Student: A tryptophan sits in a loop at this site, amid greasy and acidic side chains. The target is a DUF4440 domain-containing protein from Hyphomicrobiales: MTSKTDFWDLEKHFWTDGPGFYRDNMSRNAIMVFPAPVGLLSGQEIIDGIDDAPGWDDIEFEDRRKLEHGKFTVLSYRAGGRRTDGDSYSALCSTSYYKEGGRWKLFSHQQAVA

The starting minibinder is: MSLERRIIQVFLRLPRRIKRRMMRYVKRIEKNDDPEEKRRIRQELLRYLRRKASSREMLRAVEILERDEELAAEVVDFFGGLAFMMN

Backbone model:
Amino acid sequence: MTSKTDFWDLEKHFWTDGPGFYRDNMSRNAIMVFPAPVGLLSGQEIIDGIDDAPGWDDIEFEDRRKLEHGKFTVLSYRAGGRRTDGDSYSALCSTSYYKEGGRWKLFSHQQAVA
Amino acid sequence: MSLERRIIQVFLRLPRRIKRRMMRYVKRIEKNDDPEEKRRIRQELLRYLRRKASSREMLRAVEILERDEELAAEVVDFFGGLAFMMN
């Protein structure tokens, strides 16, 4: 019996798996908002930017909330993690998913540094 | 679209090996506290990118940054910020 999508597992993959995962699981017209100086990215810009980002060694989601409505699912959470070069990061995040052709695709993502 | 954004777009589309080398310069700049040394490393980066330029668009972007130190710093800051993206 197929269970419903584990959106928290899906979200973690977006933090850890690299550009191949984005190509398979992100809407082609997705939009993202990052703190300055990165700002607004959309579509292929996101994938091109991921090629240049270091990986996250450890990422955890706290204060998790999920809203499901029809073909939309929205997550909000606090991300906490460390990069491979040792820097730590904490951000308040939201991500929306839209169901396209039977598959959930990342539709938007925003970060606010906390 | 701003001039800064147009240049960033050009650099985002560079071949992966060139972008990875560029990011090494960006990291060196970020770890340095001396504004004059940052400027020197940015100049090294621009010389590298000019040497690798394979299109008029890339060459034009590099030439603009060579003439505008503030814009060059802003573009470098953008790429330094990418470290905080999901990936």

How do they meet?

Tutor: The structures and the effect of every substitution are inferred by computation, not measured. The binder's helix 1 faces target L40, E45 and D48, helix 2 reaches D52, and helix 5 lies along P37, V38 and L41. Each candidate is made from the best design so far, the template, and compared with it.

Student: Tell me what M85Y does to predicted affinity.

Tutor: Raises it, so this becomes the template. In helix 5, methionine touches target F34, L41, I46, G49 and I50. Tyrosine lies against F34, P35 and Y89, rings that plausibly suit an aromatic partner, and keeps the backbone hydrogen bond to W56. The pose shifts, and binder R16 replaces K19 in pairing with target D52.

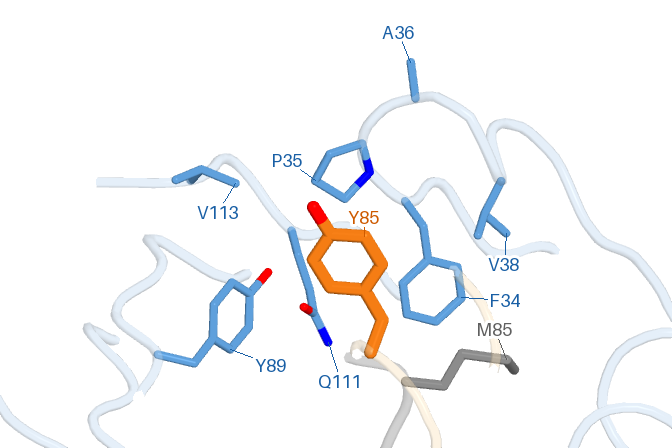
M85Y, with the old side chain gray, the new one orange, and target residues including F34, P35 and Y89 blue. Here and below, any dashes link polar atoms that lie close in one sampled model; some don't hold up in repeat predictions, and the text doesn't count them.

Student: Does L82E undermine what the template does well?

Tutor: Yes, severely, in the prediction. This helix 5 leucine rests on target V38, and with glutamate no reliable arrangement emerges. A charge is probably costly against that greasy surface.

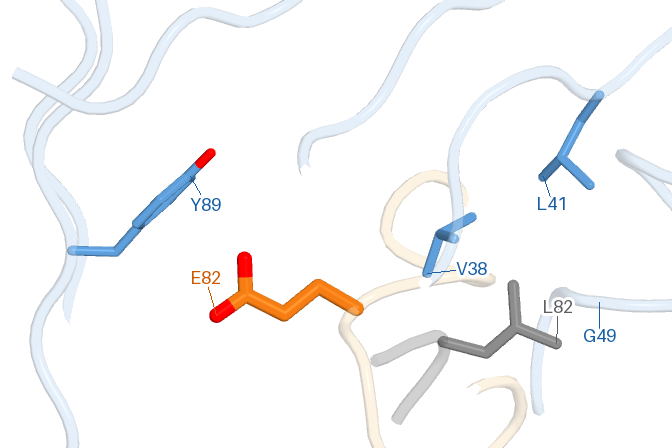
L82E, laid onto the template's pose, with target V38, L41 and G49.

Student: Does N87D retain, exceed or fall short of the template's predicted binding?

Tutor: Falls short. The binder's terminal asparagine hydrogen-bonds to the backbone of target G49 and D51. Aspartate's side chain cannot donate such bonds, and its charge likely repels D51.

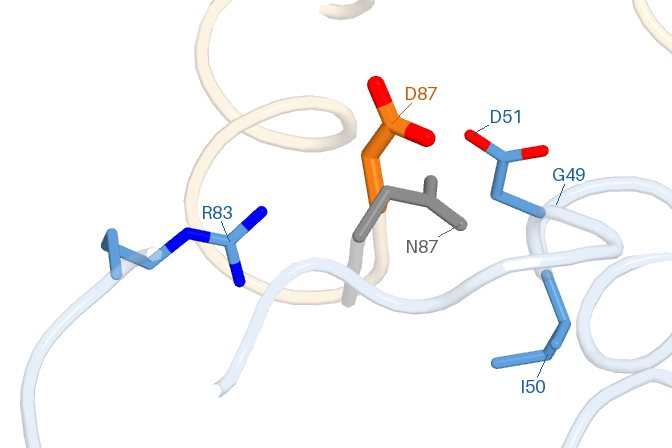
N87D beside target G49, D51 and R83.

Student: What does R20Y do to expected affinity?

Tutor: Lowers it. The helix 2 arginine forms a salt bridge with target D51, which tyrosine only grazes. The lost charge pairing is the likely cost.

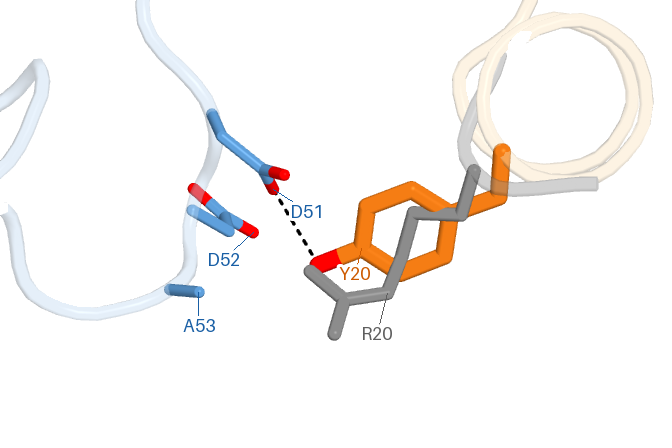
R20Y with target D51, D52 and A53.

Student: Do D77Y and F78L together undermine the template?

Tutor: Yes, the prediction is far worse. In helix 5, D77 rests on target P37, and F78 on V38 and L41. The candidate cannot be placed with confidence, and neither substitution can be blamed alone.

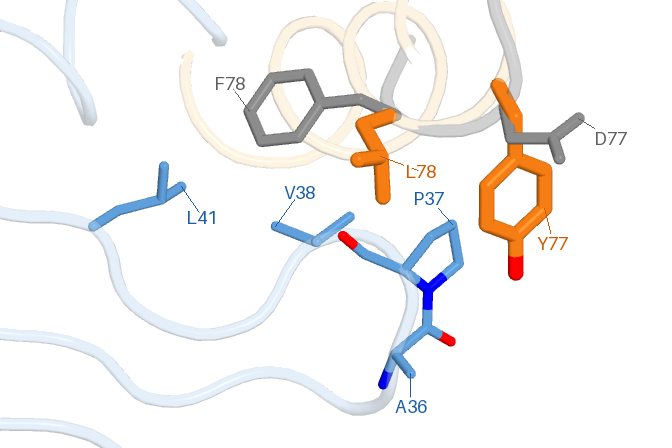
D77Y and F78L, laid onto the template's pose, with target P37, V38 and L41.

Student: How does R5K with N87L compare in modelled binding?

Tutor: It falls short. In helix 1, R5 hydrogen-bonds to target L40's backbone and pairs with E45, while lysine finds no lasting partner. Leucine trades asparagine's hydrogen bonds for packing against target F14, W15, Y22 and H109. Either loss could matter.

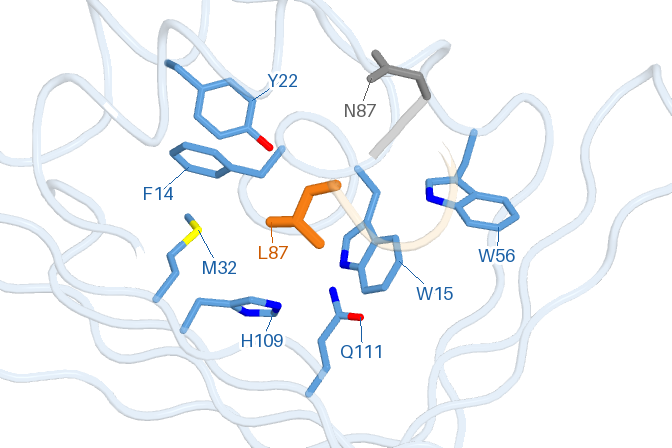
N87L, with the old binder laid onto the new pose, among target F14, W15, Y22 and H109.

Student: Tell me what K19Y plus D77E does to computed affinity.

Tutor: Lowers it. In helix 2, K19 donates a hydrogen bond to target D48's backbone, whereas tyrosine merely brushes that region. Glutamate at binder position 77 scarcely reaches target P37. Both contacts loosen, so the cause is unresolved.

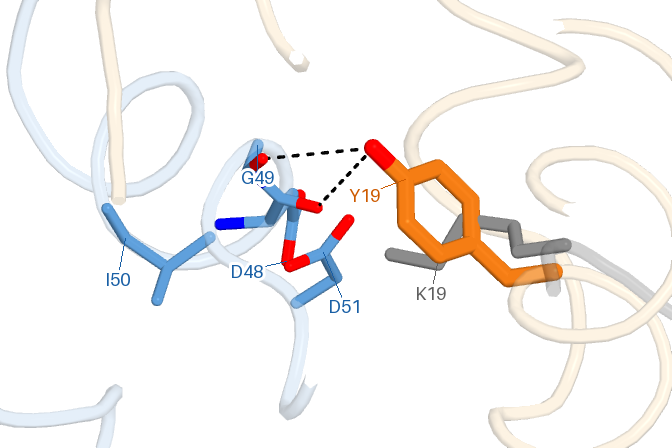
K19Y near target D48, G49 and D51.

Student: Does D77V undermine the template?

Tutor: No, it is predicted to keep pace, though it isn't carried forward. Valine sits against target P37 as aspartate does, suggesting that this contact needs no charge.

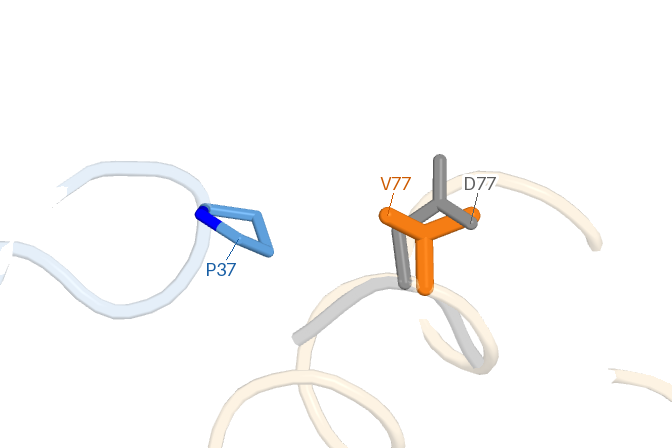
D77V beside target P37.

Student: Does F78K retain the template's predicted binding?

Tutor: It falls far short. Phenylalanine covers target V38 and L41, but lysine keeps only V38, and helix 1 loses contacts with target L40 and E45. This nonpolar patch seems to need a large hydrophobic partner.

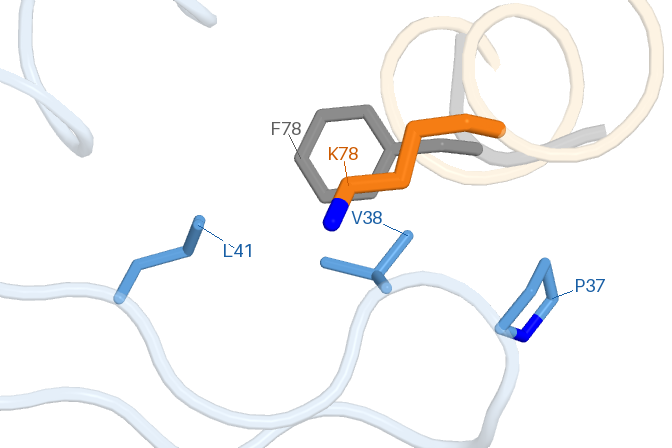
F78K with target P37, V38 and L41.

Student: What does R5Y do to modelled affinity?

Tutor: Lowers it sharply. Tyrosine hydrogen-bonds to target E45, but arginine's salt bridge and its bond to the L40 backbone are gone. A neutral hydroxyl apparently cannot replace a charged group with several donors.

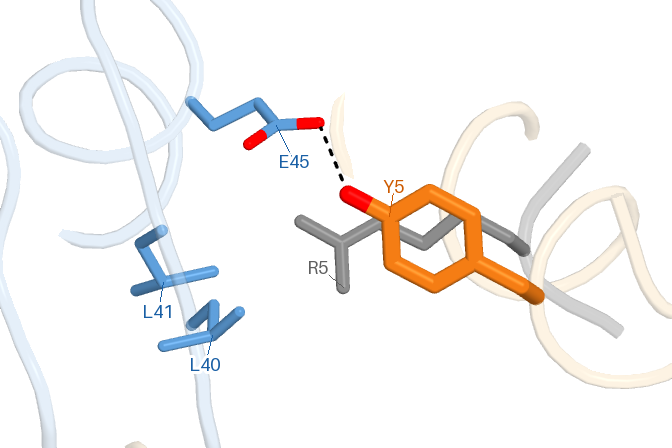
R5Y with target L40, L41 and E45.

Student: Does L12N undermine the predicted interface?

Tutor: Yes, it does. The helix 1 leucine lies across target E45 and D48, while asparagine touches only D48, and binder Q9 loses its hydrogen bond to E45. Even acidic side chains have carbon stems, which leucine probably covers better.

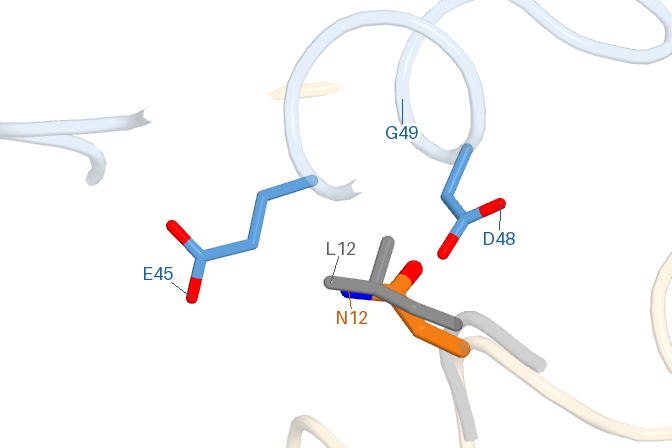
L12N beside target E45, D48 and G49.

Student: Determine where K19Y alone stands in expected binding.

Tutor: Below the template. Tyrosine now leans on target D52, but lysine's bond to the D48 backbone disappears, and binder N87 lets go of target D51. Both candidates with this tyrosine lack lysine's hydrogen bond, which suggests it is useful.

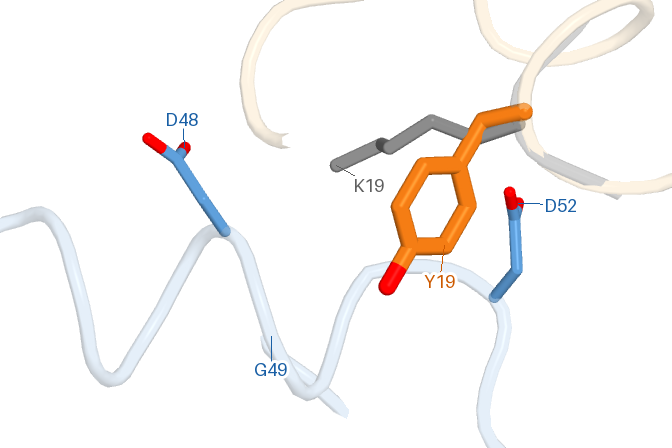
K19Y with target D48, G49 and D52.

Student: Tell me what R5D does to predicted affinity.

Tutor: Lowers it greatly. Aspartate keeps neither of arginine's links to target L40 and E45, and binder L12 and D77 lose packing too. It is presumably too short, and it carries the same charge as E45.

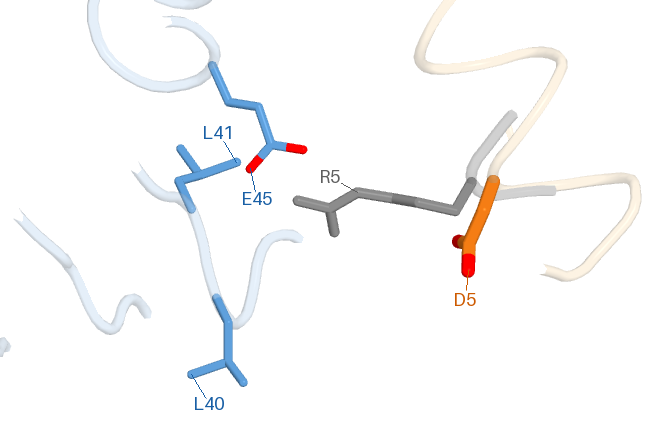
R5D near target L40, L41 and E45.

Student: Does L12A undermine the template?

Tutor: Yes, the computed loss is large. Where leucine spans target E45 and D48, alanine just skims D48. A new salt bridge from binder R13 to D48 does not compensate, so bulk appears to matter here.

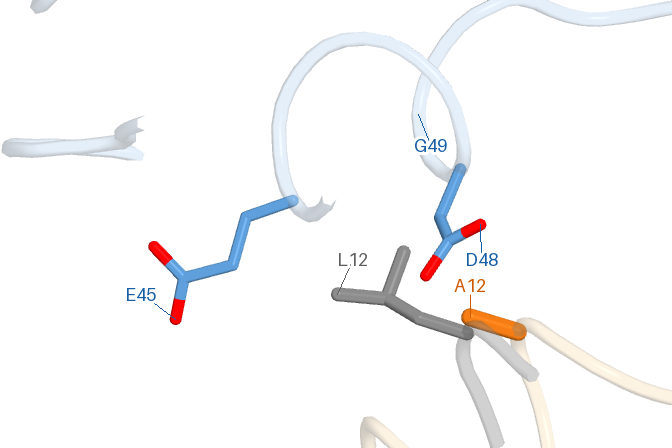
L12A with target E45, D48 and G49.

Student: Does N32S with D77N retain, exceed or fall short of the template's modelled binding?

Tutor: Exceeds it, and both substitutions enter the template. Binder position 32, in a loop, has no stable target contact before or after, and N77 rests on target P37 as aspartate does. The contacts don't explain the gain, and neither substitution can take sole credit.

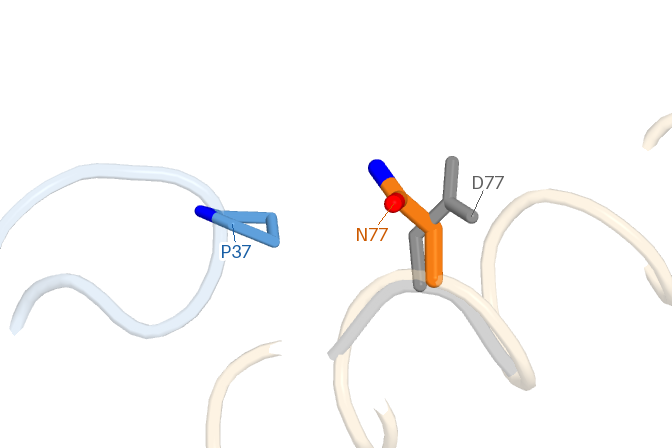
D77N beside target P37.

Student: What does F84K do to expected affinity?

Tutor: Raises it, so it is kept. The helix 5 phenylalanine presses against target R83 and Y89, with a backbone hydrogen bond to R83. Lysine only grazes those residues and W56, while binder Y85 gains contact with target V113. Removing the ring may let that tyrosine settle, though this is uncertain.

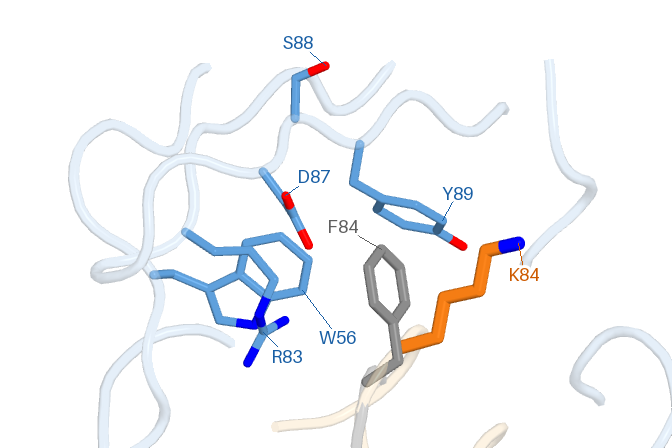
F84K with target W56, R83 and Y89.

Student: Which design comes out best overall?

Tutor: The one carrying N32S, D77N, F84K and M85Y, predicted to be far better than the start, with a confidently modelled interface: MSLERRIIQVFLRLPRRIKRRMMRYVKRIEKSDDPEEKRRIRQELLRYLRRKASSREMLRAVEILERDEELAAEVVNFFGGLAKYMN

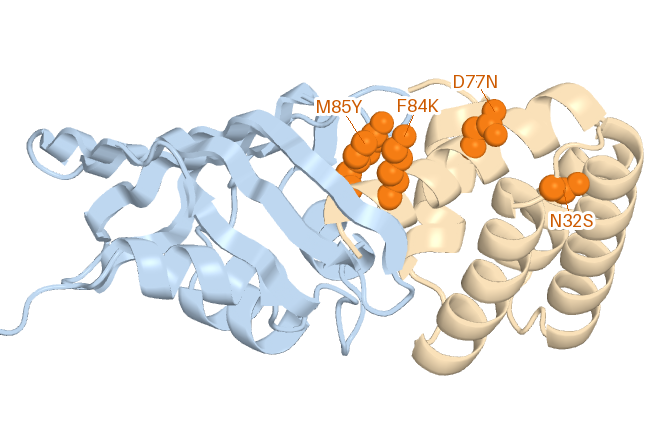
The final complex, with the target pale blue, the binder pale orange, and side chains that differ from the start as orange spheres.

Student: So what does this target want from a binder?

Tutor: The predictions favor hydrophobic cover from helix 5: F78 on target V38 and L41, L82 on V38, and an aromatic Y85 among F34, P35, Y89 and V113. On helix 1, they favor arginine at position 5, linking target L40 and E45, and leucine's bulk at 12. Along the target's acidic stretch from D48 to D52, they favor positive side chains at binder positions 19 and 20, and a neutral hydrogen-bond donor at 87. Binder position 77 accepts valine or asparagine, and 84 does better with lysine than phenylalanine. They argue against charge at binder positions 78 and 82, acids at 5 and 87, a smaller side chain at 12, and tyrosine in place of R5, K19 or R20.